Learning from a computed antibody series against the Moorella S4 domain protein

Our target was the S4 domain protein from Moorella, possibly one domain of a longer chain, and our binder was an antibody Fv, with a heavy chain (HC) and a light chain (LC).

Target sequence: MPHPAGKDQYRTGKQPARCLKGLIMPSKNVPITTPSIRLDQFLKWAGIAATGGQAKAMIAGGLVRVNGQTEKRRSHPIGPGDEVEVKGDSYKLTAAPVD

Starting binder: VH: QVQLVQSGAEVKKPGASVKVSCKASGYNFEYHPISWVRQAPGQGIEWMGWILPSLERPNYAQKVQGRVTMTTDRSTSTAYMDLRSLRSDDTAVYYCARSIFILLDGGGFSHSMDVWGQGTTVTVSS VL: DVVMTQSPLSLPVTLGQPASISCRSSQSLLSSDGYSYLNWFQQRPGQSPRRLIYKVSNRVSGVPDRFSGSGSGTDFTLKISRVEAEDVGFYYCMQSTGDSVTFGGGTKVEIK

Backbone model:
């Protein structure tokens, strides 16, 4: 009982190499114990920015995206379930139980 | 109960390295910072830095920047402090201490250091 | 860096008498939330430090009520209302406002 051999020769062109920047990056989980954190606090907490001034400059410069959209407000609140992209990395906020 | 248990005493020669371990139990290790401090004989307490285990992202005190590496192993709930290029003035008791993460309104967090390890004596002599 | 200066460096006291330890910071420890994150630690001979007081005046659970903290801005005080034999050791203030932690130089309490 033969199947046509050509059936298994799929051409599954995915994305051109130029679209690699659009690929979903693996998220790093960042736990917080509060319902929310400010975006600038988050950049310092996660070690992405060394100082509040650096965090402010990165956010104002449009280098930070929250849930896929550029965010320029340093005080923008984020919480568990939100995702932050910056410097080519993706970070997912999670709720940390307080024992 | 929350407990931090450190590795045993070490005797090292100048130029060597030392790695001190700190095993945590009784709480969610990955969610709270571990700080490292040291206390030279007859002297006060010097803060060396902290690490958040979930991110493996340390923050080092400027005085020890470049010679210290802080890491964790979440599978064993253990924090490590590796100090390189040892000198005689690195002779001290080294402590780990846990801090519950508490977000402050001003954008930082409070380092409570509410639970301490028993200390690890490191002696650097030729 | 916030510098924490303690005085006195050595404090001999008579059993049952009060003791007072001063801690001064090089800049205000008042946070925007209205609190100062100033802590006091006790280190008995041969032991690890333990926290006694947090946020200036709050006793940690299990700390005897003879220990009290006070102060604001840059000036803070730890008081022991009646010194007992087990109070011998070193006492350190610590600030934890911001990205770093700074300890005072310590005060040795001993019975004379």
């Amino acid at each position: 009982m033969p199947h046509p051999a050509g059936k298994d020769q799929y051409r599954t062109g995915k994305q051109p190499a130029r679209c690699l920047k659009g690929l979903i990056m693996p998220s790093k989980n960042v736990p917080i114990t509060t319902p929310s954190i400010r975006l600038d606090q988050f950049l310092k907490w996660a070690g992405i920015a060394a100082t509040g001034g650096q965090a402010k400059a990165m956010i104002a410069g449009g280098l930070v995206r929250v849930n896929g959209q550029t965010e320029k407000r340093r005080s923008h609140p984020i919480g568990p379930g939100d995702e932050v992209e910056v410097k080519g990395d993706s970070y997912k906020l999670t709720a940390a139980p307080v024992d | 109960q929350v407990q931090l248990v450190q590795s045993g005493a070490e005797v090292k020669k100048p130029g060597a390295s030392v790695k001190v371990s700190c095993k945590a139990s009784g709480y969610n290790f990955e969610y709270h910072p571990i700080s490292w401090v040291r206390q030279a004989p007859g002297q006060g307490i010097e803060w060396m830095g902290w690490i958040l285990p979930s991110l493996e992202r340390p923050n080092y005190a400027q005085k020890v920047q470049g010679r210290v590496t802080m890491t964790t192993d979440r599978s064993t709930s253990t924090a490590y402090m590796d100090l390189r290029s040892l000198r005689s003035d690195d002779t001290a008791v080294y402590y780990c201490a846990r801090s519950i993460f508490i977000l402050l309104d001003g954008g930082g967090f409070s380092h409570s250091m509410d639970v301490w390890g028993q200390g690890t004596t490191v002696t650097v002599s030729s | 860096d916030v510098v924490m200066t303690q005085s006195p460096l050595s404090l001999p006291v008579t059993l049952g008498q009060p003791a007072s330890i001063s801690c001064r910071s090089s800049q205000s420890l008042l946070s925007s939330d209205g609190y100062s994150y100033l802590n006091w630690f006790q280190q008995r001979p041969g032991q690890s430090p333990r926290r006694l007081i947090y946020k200036v005046s709050n006793r940690v659970s299990g700390v005897p009520d003879r220990f009290s903290g006070s102060g604001s801005g840059t000036d803070f005080t730890l008081k022991i209302s009646r010194v007992e034999a087990e109070d011998v050791g070193f006492y350190y203030c610590m600030q934890s406002t911001g990205d770093s932690v700074t300890f005072g130089g310590g005060t040795k309490v001993e019975i004379k």

Each chain was numbered sequentially from its first residue. The structures and the direction of every binding change were computed, and no measurement has confirmed them.

In trial 1 the mutation was HC Leu55Phe, in CDR-H2. The variant was predicted to bind the target less tightly than the current lead, which at this point was the starting design, so the start stayed in place. Leu55 had packed against the target's Val30 and Ala46. With Phe55, the model could not settle on a trustworthy position for the side chain, so we had no new contacts to read. One possible reason is size: a bulky aromatic ring may not have fitted where a compact aliphatic chain did.

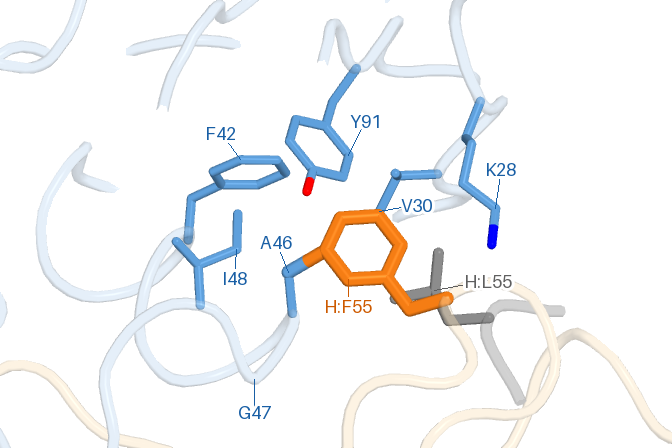
Close-up of HC Leu55Phe, with the old side chain in gray, the new one in orange and target residues including Val30 and Ala46 in blue. In every panel, a dashed line is a polar contact in that particular model; the description keeps to bonds found in a majority of the models.

Trial 2 stayed in CDR-H2, with the mutation HC Pro58Ala. The variant's engagement with the target was predicted to intensify, and it became the current lead. Neither Pro58 nor Ala58 had a steady contact with the target, so any benefit was indirect. The modelled pose shifted. HC Arg57 moved out of its unfavorable closeness to the target's Lys28, a like charge, and its side chain gained a hydrogen bond to the backbone of Trp45. Against that, HC Pro33 lost its packing on Trp45, and LC Asp99 lost its salt bridge with Lys44. Relief of the charge repulsion may have helped, but the contacts alone cannot prove it.

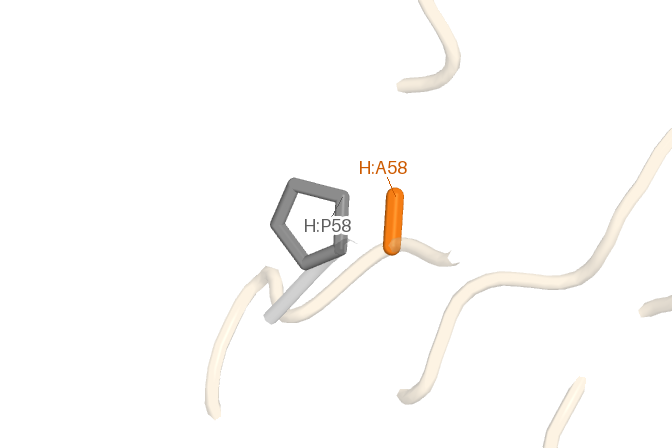
Close-up of HC Pro58Ala, where no target residue is close enough to be drawn.

Trial 3 turned to CDR-H3, with the mutation HC Ile100Val. Set against the current lead, the variant was predicted to be equivalent, and it was not carried forward. Ile100 had packed on the target's Val98, while the shorter Val100 packed on the neighboring Asp99. HC Arg57 also lost its packing on Ala46. The two side chains are both branched and nonpolar, differing by a single carbon, which probably explains why so little changed.

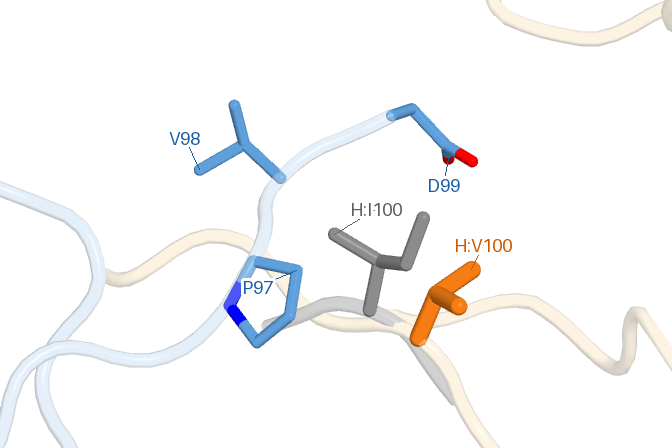
Close-up of HC Ile100Val, with target residues Pro97, Val98 and Asp99.

In trial 4 the mutation was HC Tyr31Leu, in CDR-H1. With it, the binder was predicted to hold on to the target far more tightly than the current lead did, so Leu31 was carried forward. Tyr31 had packed on the target's Thr94; Leu31 packed on Pro97 instead. Elsewhere, HC Leu103 lost its packing on Ile37. A plausible reading is that a smaller side chain without a ring sat better at this spot than the bulky tyrosine.

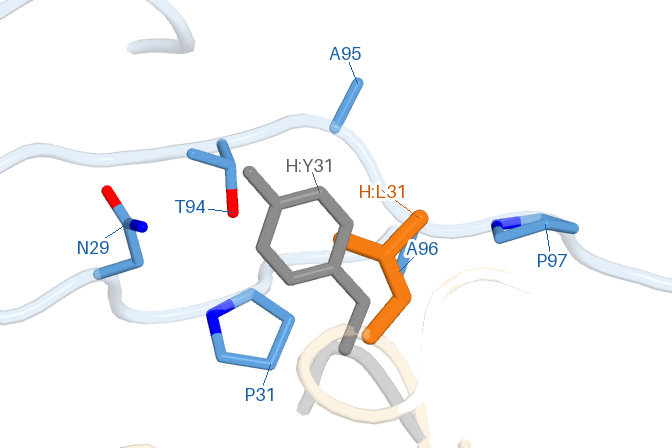
Close-up of HC Tyr31Leu, with target residues including Thr94, Ala96 and Pro97.

Trial 5 moved to the light chain, with the mutation LC Thr97Leu in CDR-L3. The binder was predicted to be far looser than the current lead, which therefore stayed as it was. Neither Thr97 nor Leu97 had a steady contact with the target. What disappeared lay on the other chain: HC Leu31 lost its packing on Pro97, and HC Phe101 lost its packing on Ala96. Those losses fit a weaker interface, but nothing in the contacts showed how a change at LC 97 would cause them.

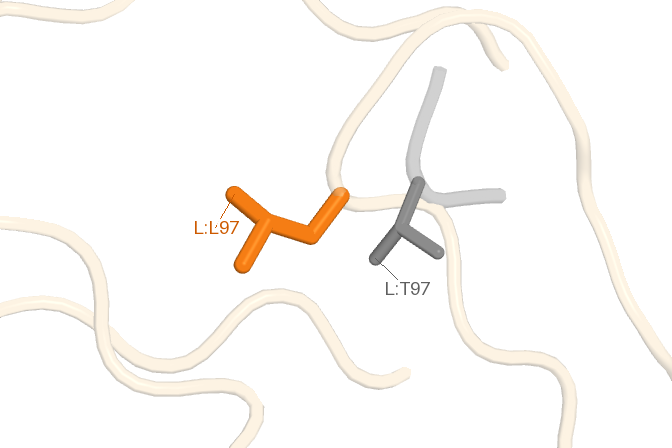
Close-up of LC Thr97Leu, where no target residue is close enough to be drawn.

For trial 6 we were back in CDR-H3, with the mutation HC Phe101Val. This variant was predicted to bind less tightly than the current lead and was set aside. Phe101 had packed on Pro31, Ile32, Thr33, Trp45 and Ala96 of the target. Val101 kept only the packing on Trp45, along with the hydrogen bond from its own backbone to Thr33. Some neighbors made up ground: HC Leu31 and His32 gained packing on Ala96, and HC Pro33 on Trp45. Others lost it: HC Ile102 left Val98, LC Tyr54 left Asp99, and the backbone of HC Leu103 lost its hydrogen bond to Thr33. The likeliest reason for the weaker prediction is that valine is much smaller than phenylalanine and covered less of the target.

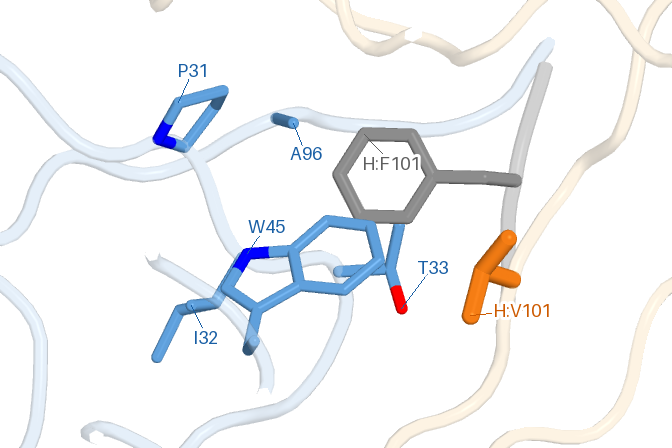
Close-up of HC Phe101Val, with target residues Pro31, Ile32, Thr33, Trp45 and Ala96.

Trial 7 returned to CDR-H1, with the mutation HC Leu31Glu. The variant's engagement was predicted to remain steady, and the current lead kept its Leu31. Both side chains packed on the target's Pro97, and no other contact changed. Glutamate brings a negative charge, but it also has a carbon chain that can lie against a proline, which may be why the swap cost nothing in the prediction.

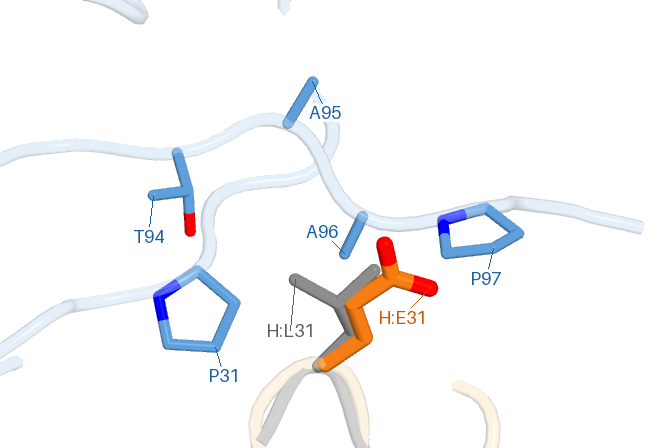
Close-up of HC Leu31Glu, with target residues including Ala96 and Pro97.

In trial 8 the mutation was HC Leu103Tyr, in CDR-H3. Against the current lead it was predicted to be far worse, and it went no further. Leu103 had packed on Ile32 and Trp45, and its backbone had made a hydrogen bond to Thr33. Tyr103 kept Trp45 and picked up Ile37, but lost Ile32 and the backbone hydrogen bond. Around it, HC Leu31 and His32 moved their packing from Pro97 to Ala96, HC Pro33 gained packing on Trp45, and the side chain of HC Ser54 lost its hydrogen bond to the backbone of Asn29. Tyrosine is larger than leucine and carries a polar hydroxyl, so it was probably a poor fit for this mostly nonpolar spot.

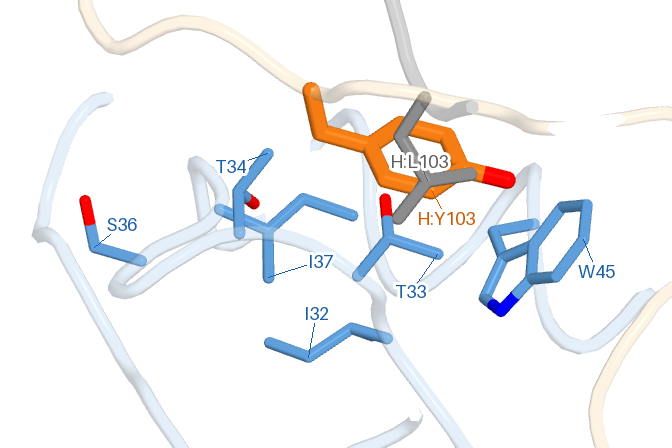
Close-up of HC Leu103Tyr, with target residues including Ile32, Thr33, Ile37 and Trp45.

Trial 9 brought the mutation HC Pro33Leu, in CDR-H1. The binder was now predicted to hold the target more tightly than the current lead did, and Leu33 was carried forward. Pro33 had no steady contact with the target in that lead, whereas Leu33 made a faint one with Trp45. The backbone of HC Phe101 lost its hydrogen bond to Thr33. A little extra nonpolar contact with the tryptophan may have helped, though so light a touch hardly accounts for the gain by itself.

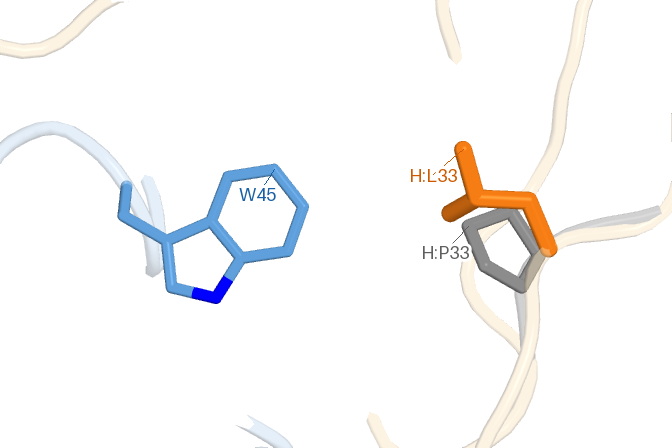
Close-up of HC Pro33Leu, with target residue Trp45.

Next door, trial 10 tested the mutation HC His32Tyr. The binder was predicted to be on par with the current lead, which did not change. His32 and Tyr32 both packed on the target's Pro97, and the backbone of HC Phe101 regained its hydrogen bond to Thr33. Both side chains are aromatic rings, and either one could plausibly cover a proline.

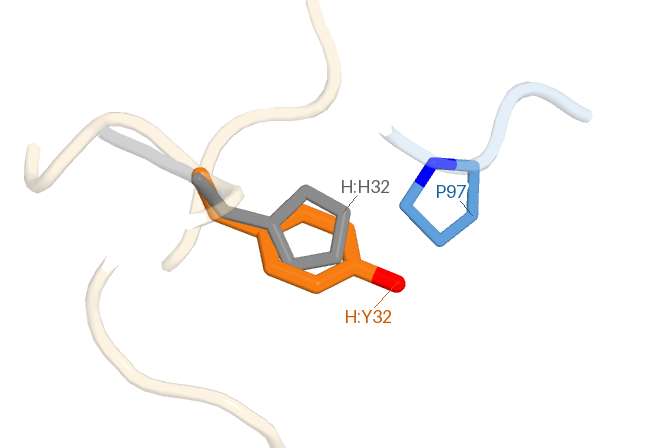
Close-up of HC His32Tyr, with target residue Pro97.

Trial 11 went back to CDR-H2, with the mutation HC Leu55Tyr. This variant was predicted to bind far less tightly than the current lead, so Leu55 stayed. In this lead, Leu55 packed on Lys28, Val30, Ala46 and Tyr91. Tyr55 kept Lys28 and Val30, and its side chain made a hydrogen bond to the backbone of Ala46, as did that of HC Arg57. In exchange, HC Glu30 lost its hydrogen bond to Asn29, HC Ile102 its packing on Val98, and LC Tyr54 its packing on Asp99. As with Phe55, the bulk of an aromatic ring is the likeliest problem, and the new hydrogen bonds did not make up for it.

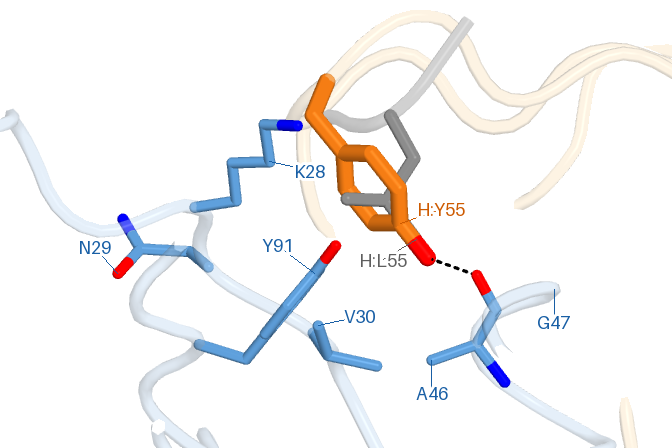
Close-up of HC Leu55Tyr, with target residues including Lys28, Val30, Ala46 and Tyr91.

Trial 12 repeated the mutation LC Thr97Leu, this time on a lead that carried HC Leu33. Its engagement was predicted to remain steady, and the current lead stood. Again neither side chain had a steady contact with the target, and this time no other contact changed. The heavy loss predicted in trial 5 did not recur. The contacts don't explain the difference, so this position is best left as an open question.

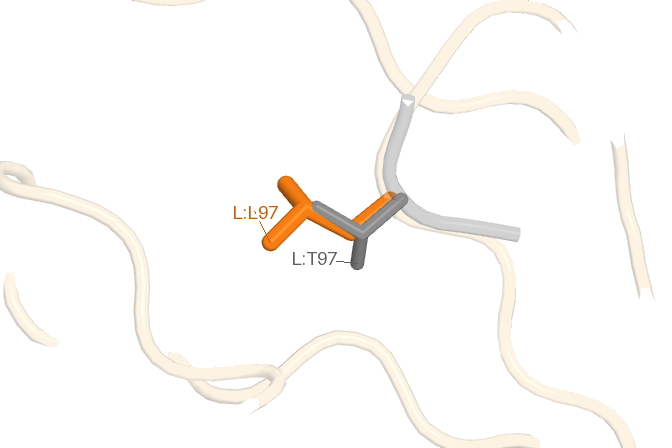
Close-up of LC Thr97Leu on the later lead, where no target residue is close enough to be drawn.

In trial 13 the mutation was HC Phe109Leu, in CDR-H3. Compared with the current lead, it was predicted to be equivalent, and Phe109 was retained. Both side chains packed on the target's Trp45, while HC Ser54 lost its packing on Asn29. It seems that either nonpolar side chain could serve against the tryptophan here.

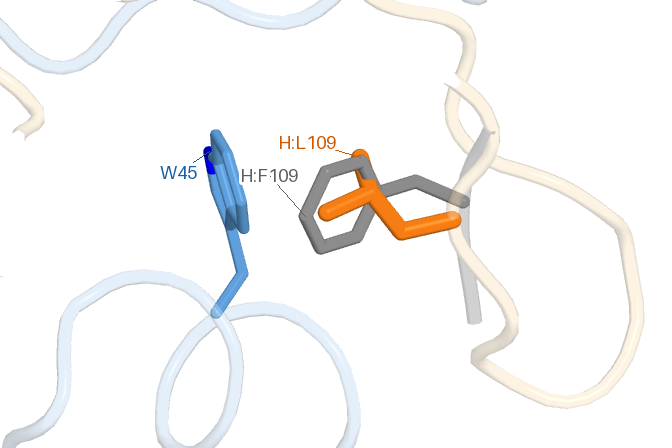
Close-up of HC Phe109Leu, the old binder laid onto the new pose, with target residue Trp45.

Trial 14 took up that serine directly, with the mutation HC Ser54Leu in CDR-H2. The binder was predicted to hold on far more loosely than the current lead did, and Ser54 stayed. Its side chain had made a hydrogen bond to the backbone of Asn29 and packed on the same residue. Leu54 could not be placed with confidence. What is certain is that a leucine side chain cannot form hydrogen bonds, and losing that one probably contributed.

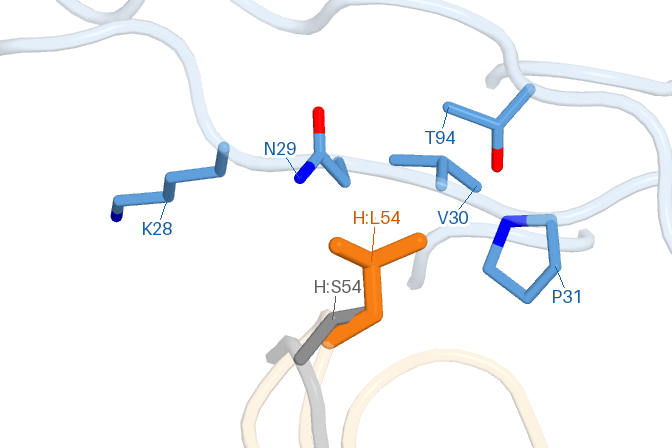
Close-up of HC Ser54Leu, the variant laid onto the earlier design's pose, with target residues including Asn29, Val30 and Pro31.

Trial 15 tried the mutation HC Ile102Leu, in CDR-H3. The binder was predicted to be on par with the current lead, which was left unchanged. Both side chains packed on the target's Val98, and HC Ile100 gained packing on Asp99. Isoleucine and leucine have the same atoms in a different arrangement, so a near-tie is no surprise.

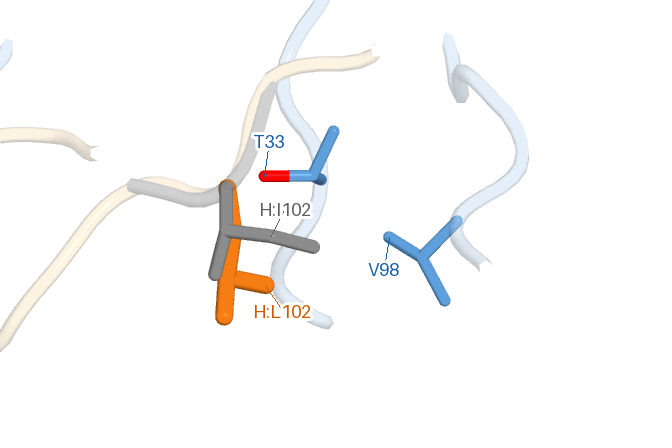
Close-up of HC Ile102Leu, with target residues Thr33 and Val98.

Trial 16 tested the mutation HC Leu55Ile. This variant was predicted to bind about as tightly as the current lead, and Leu55 remained. Both side chains packed on Lys28, Val30, Ala46 and Tyr91. Here the replacement was aliphatic and of equal size, which probably let it fill the same space.

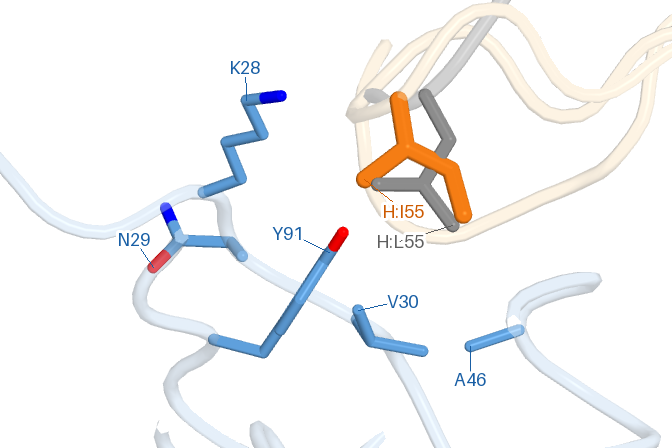
Close-up of HC Leu55Ile, with target residues Lys28, Val30, Ala46 and Tyr91.

That left the lead from trial 9 as the overall best. It carried HC Pro58Ala, Tyr31Leu and Pro33Leu, and was predicted to bind far better than the start.

Final binder: VH: QVQLVQSGAEVKKPGASVKVSCKASGYNFELHLISWVRQAPGQGIEWMGWILPSLERANYAQKVQGRVTMTTDRSTSTAYMDLRSLRSDDTAVYYCARSIFILLDGGGFSHSMDVWGQGTTVTVSS VL: DVVMTQSPLSLPVTLGQPASISCRSSQSLLSSDGYSYLNWFQQRPGQSPRRLIYKVSNRVSGVPDRFSGSGSGTDFTLKISRVEAEDVGFYYCMQSTGDSVTFGGGTKVEIK

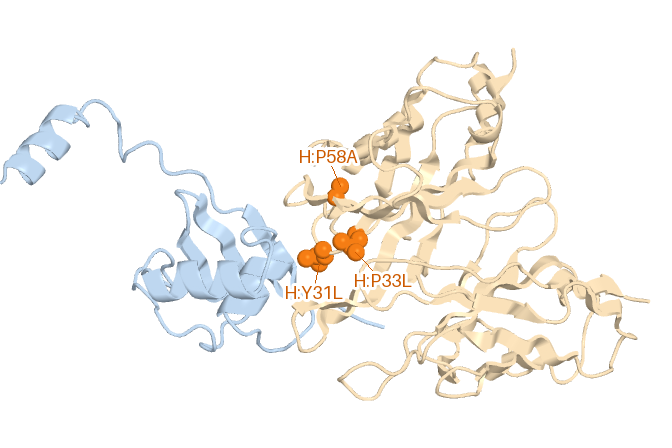
The whole final complex, with the target in pale blue, the binder in pale orange and the side chains that differ from the start as orange spheres.

So what did this target want from a binder, as far as the predictions go? They favored a largely nonpolar heavy-chain surface around the target's Trp45, with polar contacts at its edges. In CDR-H3, position 101 favored a large phenylalanine over valine, and position 103 favored leucine over tyrosine. Positions 100, 102 and 109 tolerated the nonpolar swaps we tried. In CDR-H2, position 55 called for a compact aliphatic side chain, leucine or isoleucine, and aromatic rings there were best avoided. Position 54 favored serine, which could reach the backbone of Asn29, over leucine. Arg57 was never mutated, but in the final model its side chain made a hydrogen bond to the backbone of Trp45. Alanine was favored over proline at position 58, for reasons that remain indirect.

In CDR-H1, position 31 favored leucine over tyrosine and accepted glutamate equally well, position 32 took either histidine or tyrosine against Pro97, and position 33 favored leucine over proline. The light chain contributed less: in the final model, Arg51 formed a salt bridge with Asp99 and Tyr54 packed on the same residue. Neither was tested by mutation, and LC position 97 gave conflicting predictions.